Side-chain swaps in a minibinder against a HEPN domain protein

The target is a HEPN domain-containing protein from Methylobacterium. Its site is a mostly helical surface on which hydrophobic side chains lie among arginines and glutamates.

Target sequence: MSGASDPGDWIEKARQDARSARRLLADPPELEDAAFHVHQAVEKAAKALLVADGIRYPRGRGAGHDLVALARLIPTTHPLHAPASRLSDLTPWATAFRYPVDDPLTSEPLPTTEEIVRRLVETEMFVEAVARQVGATR

Starting sequence of the 78-residue minibinder: MSKEEEEKIMKEVRKAIIEVLKDFIPHFTEKELKKKEEAVKLLKEGKDPKKQKELIKEIFKGKEQLAGHMEVMLKYLD

Structure prediction before any mutation:
Amino acid sequence: MSGASDPGDWIEKARQDARSARRLLADPPELEDAAFHVHQAVEKAAKALLVADGIRYPRGRGAGHDLVALARLIPTTHPLHAPASRLSDLTPWATAFRYPVDDPLTSEPLPTTEEIVRRLVETEMFVEAVARQVGATR
Amino acid sequence: MSKEEEEKIMKEVRKAIIEVLKDFIPHFTEKELKKKEEAVKLLKEGKDPKKQKELIKEIFKGKEQLAGHMEVMLKYLD
Repeated sequence: MSGASDPGDWIEKARQDARSARRLLADPPELEDAAFHVHQAVEKAAKALLVADGIRYPRGRGAGHDLVALARLIPTTHPLHAPASRLSDLTPWATAFRYPVDDPLTSEPLPTTEEIVRRLVETEMFVEAVARQVGATR
Repeated sequence: MSKEEEEKIMKEVRKAIIEVLKDFIPHFTEKELKKKEEAVKLLKEGKDPKKQKELIKEIFKGKEQLAGHMEVMLKYLD
């Protein structure tokens, strides 16, 4: 089984995003791009868990970027519900920093390097917890 | 990167460990939590770097779902 129906393929993509975020923080940092990849790693790990549990999620354009919606699909009794729910506040990181802003008073504040590192560590832990749950170990 | 920036980053890494542990509090007994709370306190203080791996192992042991978390943290300290 491969592609969007294979939890292991989602996990490998999540790992790629986490590695990209880490690289973007280590050289002259590209904070906006790093934040985007942290979000993408969470999204793909959440989808891996949902696919593994046979839970459908919206697949339309833009629909998968709402981490709150993905986290709500995980049963509240699942040990990974709380980690997913906590990480769902990263939802703005999917789009908020990609373009120059027209009005700086209404823009999402840029996270600091330290904030992105903290959320990346949380995300790496979530990705590998899901990987263990779905049997996608390295 | 300056020494001050490295210390700020390590403070955030320790915060991440602690926040993840809070997600799993409902899955442990009170006896288990007492030992983990002591380990978290020592990790936050950062006073004994030689024991950080032992503290991480204590913090994350006891549940299969935590094994991946422990693996990440042990590699991060290598």

All structures here are predicted, and effects on binding are judged from the modelled interfaces rather than measured.

The target offers a nonpolar patch made of Pro79, Pro83, Val121, Met125 and Ala129, along with the charges of Arg86, Glu114, Arg118 and Arg132. The binder covers these mainly with helices 1 and 4. Each mutant is made from, and compared with, the best design so far, called the parent sequence.

The first mutant combines E12Q and E19D in helix 1. Binder Glu12 rests against target Glu114 and forms a salt bridge with Arg118, while binder Glu19 grazes target Arg86 and Glu122. The pair is predicted to weaken binding greatly, and no reliable complex emerges. Neutral glutamine cannot keep the salt bridge, but either swap could be responsible.

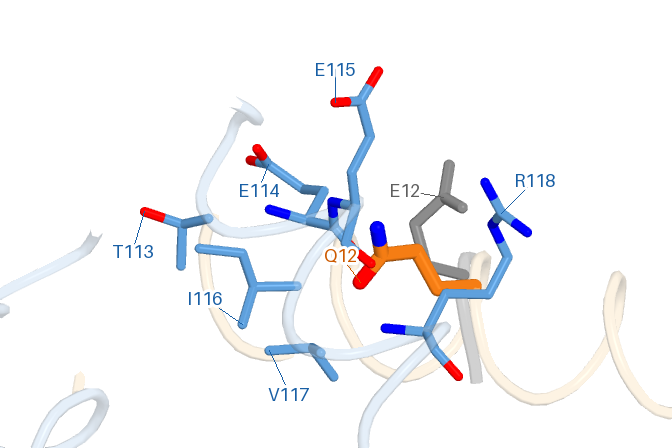
E12Q overlaid on the parent's pose near target Glu114 and Arg118, with the old side chain gray, the new one orange and target residues blue. The close-ups each come from a single predicted structure, whose polar contacts are dashed; the description keeps to bonds found in a majority of the models.

The next mutant pairs K8Y with E12N. Both original helix 1 residues touch target Glu114, and binder Glu12 also pairs with target Arg118. Predicted binding is far weaker, with the binder's placement uncertain. Removing two charges that complement the target may explain this.

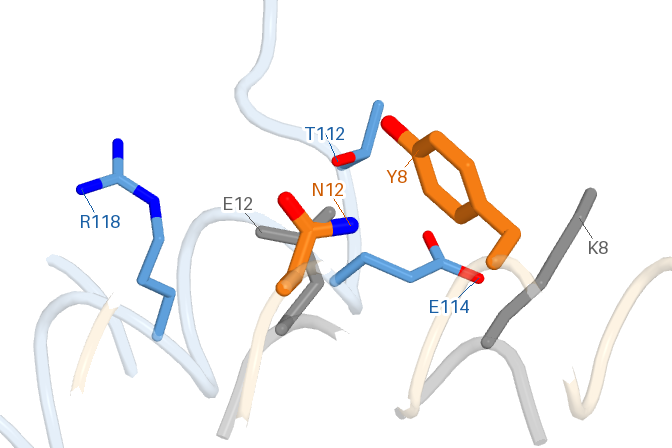
K8Y and E12N beside target Thr112, Glu114 and Arg118.

E12M alone replaces the binder glutamate that meets target Glu114 and Arg118. This mutant is predicted to bind much more weakly and has no dependable pose. Methionine offers length without charge, which suggests that the position needs its carboxylate.

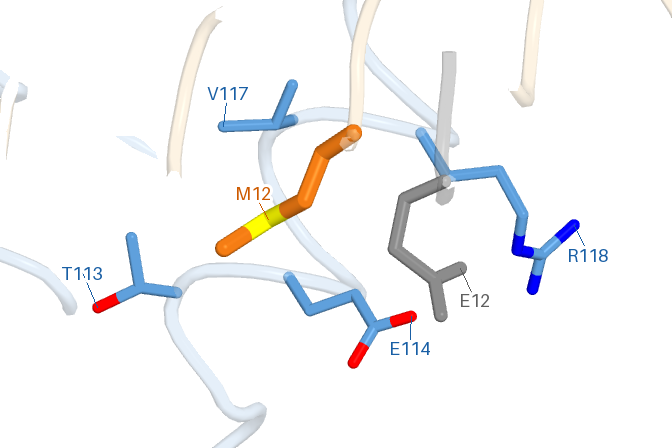
E12M with target Glu114, Val117 and Arg118.

In helix 4, H69R and V72I come together. Binder His69 lies against target Met125 and Ala129, and binder Val72 against target Glu124, Met125 and Glu128. The swaps are predicted to weaken binding sharply, leaving no trustworthy contacts to inspect. Larger side chains may crowd the surface around target Met125, though their effects cannot be separated.

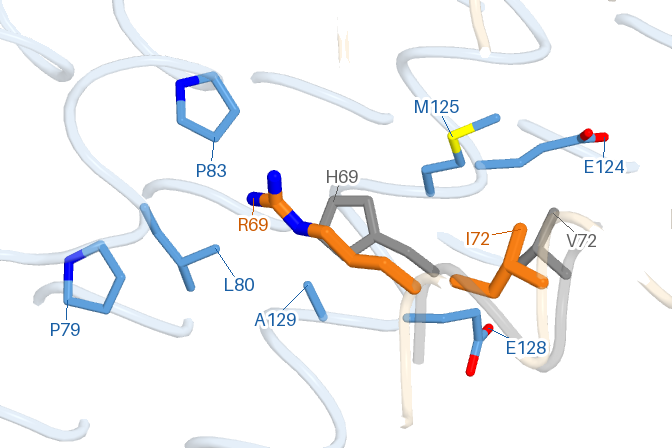
H69R and V72I among target Pro83, Glu124, Met125, Glu128 and Ala129.

K8R changes the helix 1 lysine that leans on target Glu114. Much weaker binding is predicted, without a settled pose. Arginine keeps the positive charge, so charge alone seems insufficient here.

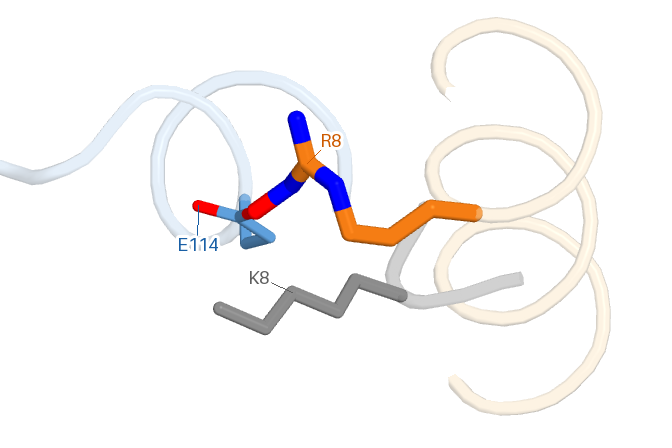
K8R next to target Glu114.

D23R alters a helix 1 aspartate that sits against target Ala82 and Pro83 and forms a salt bridge with Arg86. The mutant is predicted to bind far more weakly and cannot be placed reliably. The reversal probably turns attraction to target Arg86 into repulsion.

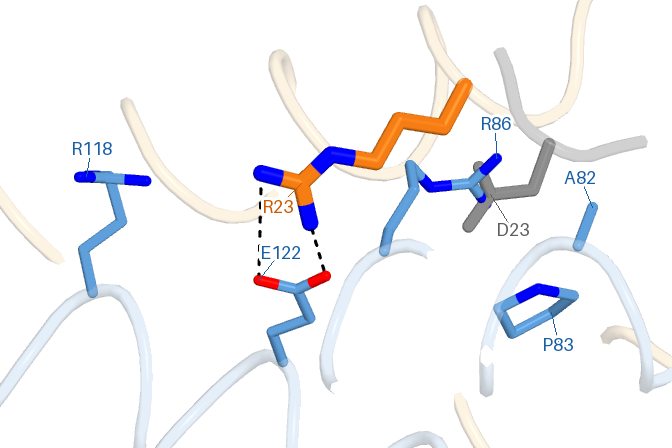
D23R with target Ala82, Pro83 and Arg86.

E64R and A67I both face target Arg132 from helix 4, where binder Glu64 makes a salt bridge and Ala67 only brushes the arginine. Together they are predicted to weaken binding severely, and the bound arrangement is unclear. Repulsion between arginines is a plausible cause, while the isoleucine's own effect is unknown.

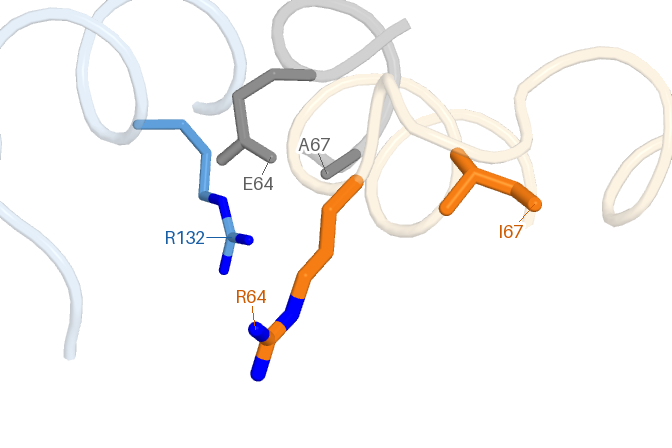
E64R and A67I overlaid on the parent's pose beside target Arg132.

V13F replaces a helix 1 valine in faint contact with target Val117 and Val121. The prediction is for much weaker binding, with no convincing complex. The neighbors are hydrophobic, but there may be too little room for a ring.

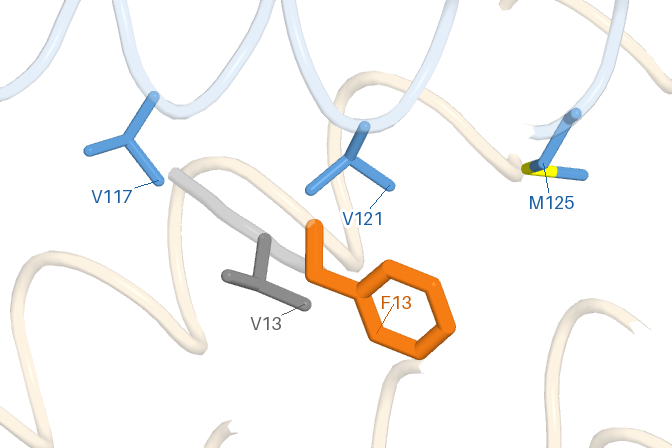
V13F overlaid on the parent's pose near target Val117, Val121 and Met125.

K8H puts histidine in place of the binder lysine touching target Glu114. It is predicted to weaken binding greatly and gives no firm pose. Taken with the arginine and tyrosine mutants, this suggests a preference for lysine's slender, flexible, charged side chain.

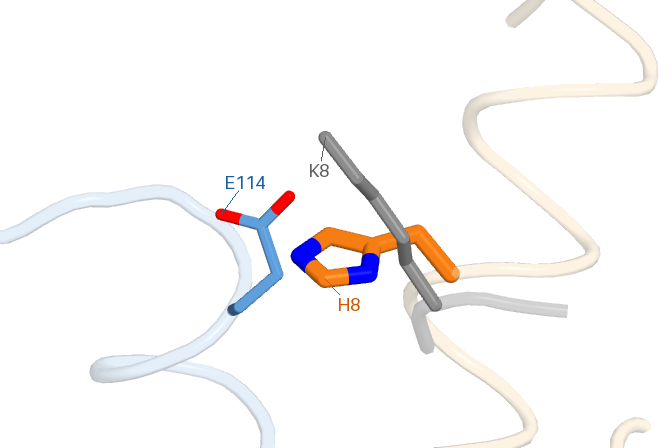
K8H beside target Glu114.

G68A adds a methyl group where helix 4 skims target Glu128, Ala129 and Arg132. This mutant is predicted to bind far more weakly, and its position is unresolved. Glycine may let the helices approach more closely than even alanine allows.

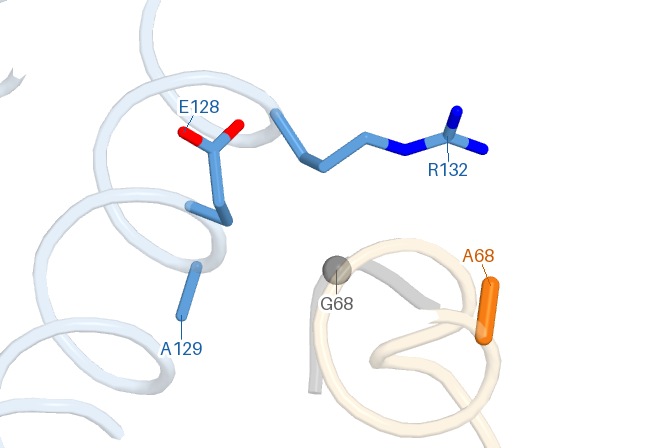
G68A overlaid on the parent's pose near target Glu128, Ala129 and Arg132.

Another mutant joins E12K to M73F. Binder Glu12 meets target Glu114 and Arg118, while Met73 in binder helix 4 covers target Val121 and Met125. Predicted binding weakens steeply, with no credible pose. Lysine probably repels target Arg118, so the phenylalanine cannot be judged separately.

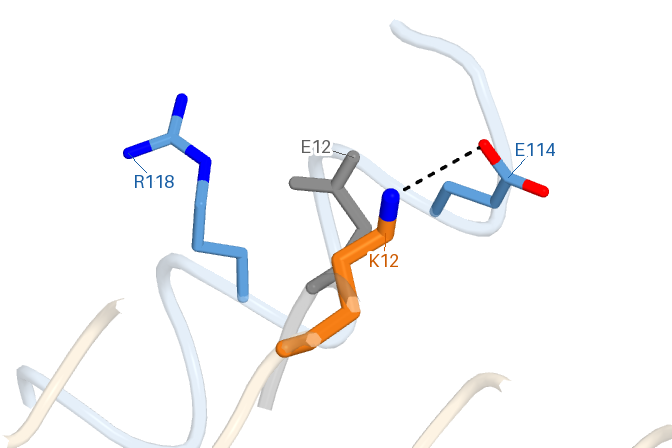
E12K with target Glu114 and Arg118.

E12K is then combined with E71M in helix 4. The original binder glutamates form salt bridges with target Arg118 and Arg132, respectively. The combination is predicted to bind much more weakly, and its contacts are undefined. Losing binder Glu12 could be enough, since every mutant lacking it fares similarly.

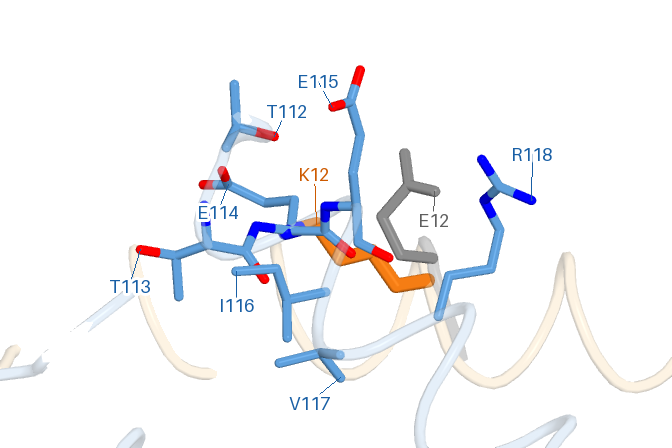
E12K overlaid on the parent's pose near target Glu114, Val117 and Arg118.

K15D and G68K change two lightly engaged binder positions: Lys15 in helix 1, near target Arg118, and Gly68, near target Glu128, Ala129 and Arg132. They are predicted to weaken binding greatly, with no clear docking arrangement. Crowding at position 68 would agree with G68A, although the aspartate may also contribute.

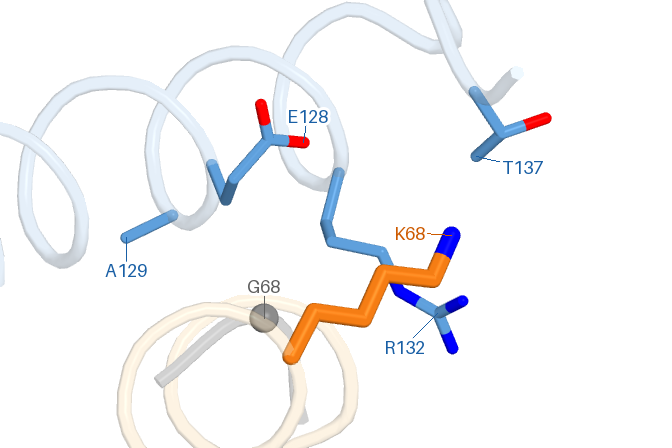
G68K overlaid on the parent's pose beside target Glu128, Ala129 and Arg132.

A67F and E71D lie one turn apart on helix 4. Binder Ala67 scarcely reaches target Arg132, whereas binder Glu71 forms a salt bridge with it. This mutant is predicted to bind far more tightly and becomes the parent sequence, carrying both swaps forward. Binder Phe67 now lies against target Arg132, Asp71 keeps the salt bridge, and Glu64 loses its own. An aromatic ring offers arginine a broad packing surface and possibly a cation–pi interaction, but this mutant alone cannot show which swap matters.

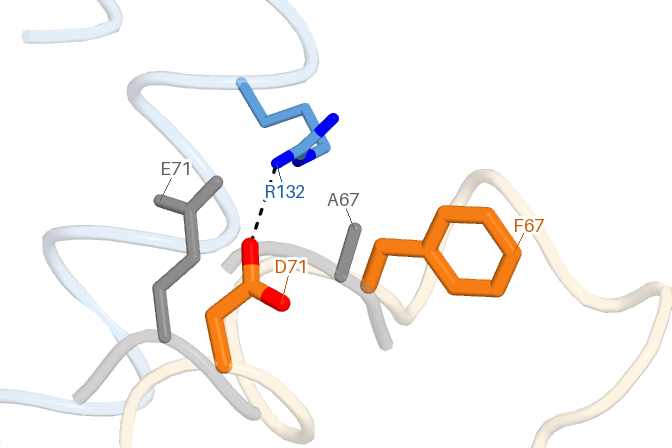
A67F and E71D around target Arg132.

E19N changes the helix 1 glutamate at the fringe of target Arg86 and Glu122. The swap is predicted to weaken binding greatly and is dropped. Binder Asn19 makes the same marginal contacts, but the pose shifts. Binder Phe24 gains contact with target Leu80, and binder Gln65 trades contact with target Pro79 for a backbone hydrogen bond to Arg132. Binder Phe67 and His69 lose their packing against target Arg132 and Met125, respectively. These distant losses may account for the result, though the local contacts do not explain the shift.

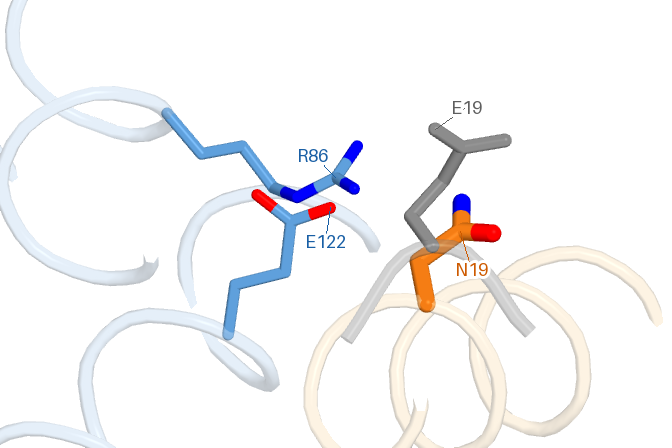
E19N with target Arg86 and Glu122.

K15D is next made alone. In the current parent sequence, binder Lys15 lies against target Arg118 despite their like charges. The mutant is predicted to bind much more weakly, so the lysine stays. No reliable pose emerges, and simple charge pairing would suggest the opposite outcome. Aspartate may be too short to pack here, or may destabilize the helix.

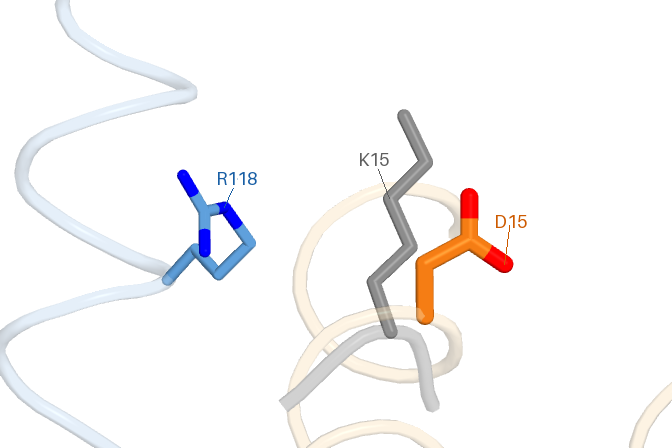
K15D next to target Arg118.

D71E restores glutamate where binder Asp71 forms a salt bridge with target Arg132. The swap is predicted to strengthen binding and is kept. Binder Glu71 now only grazes the arginine, so the contacts do not explain the gain. Glutamate's greater preference for helices may contribute.

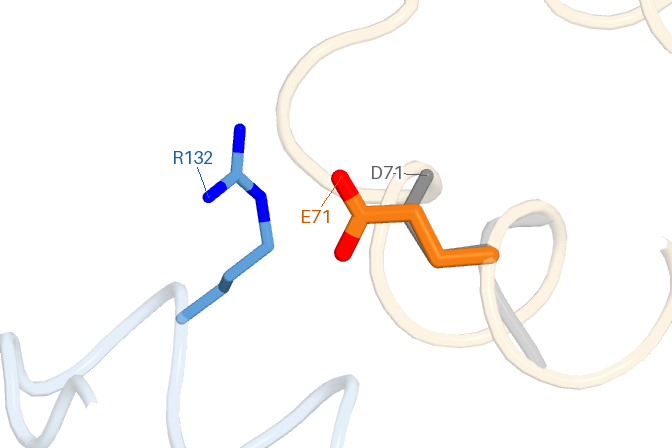
D71E beside target Arg132.

The best design overall is this last mutant: MSKEEEEKIMKEVRKAIIEVLKDFIPHFTEKELKKKEEAVKLLKEGKDPKKQKELIKEIFKGKEQLFGHMEVMLKYLD

It differs from the start only by A67F and is predicted to bind far more tightly, which isolates the phenylalanine as the source of the net gain.

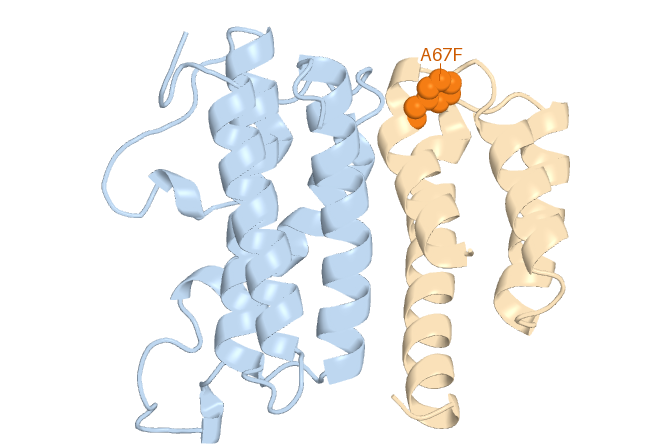
The final complex, with the target pale blue, the binder pale orange and the A67F side chain as orange spheres.

Against this target, the predictions favor an aromatic ring at binder position 67, lying against target Arg132, with glutamate preferred over aspartate at 71. On helix 1 they favor acidic Glu12 and Asp23 opposite target Arg118 and Arg86, and Lys8, which forms a salt bridge with target Glu114 in the final model. They also favor retaining the long side chains of binder Lys15 and Glu19.

Among these charges, binder Ala16, Val20, Val72, Met73 and Tyr76 cover target Val121 and Met125, with the tyrosine also hydrogen bonding to target Arg22 and Glu124. Binder Phe24, His27, Gln65 and His69 cover target Pro79, Pro83 and Ala129. None of these binder residues is swapped alone, so the case for their packing surfaces rests mainly on the modelled contacts.

The predictions disfavor removing or reversing the acidic charges at binder positions 12 and 23, and adding bulk at Val13 or Gly68. A light contact does not by itself mean spare room: phenylalanine is predicted to strengthen binding at position 67 and to weaken it at 13.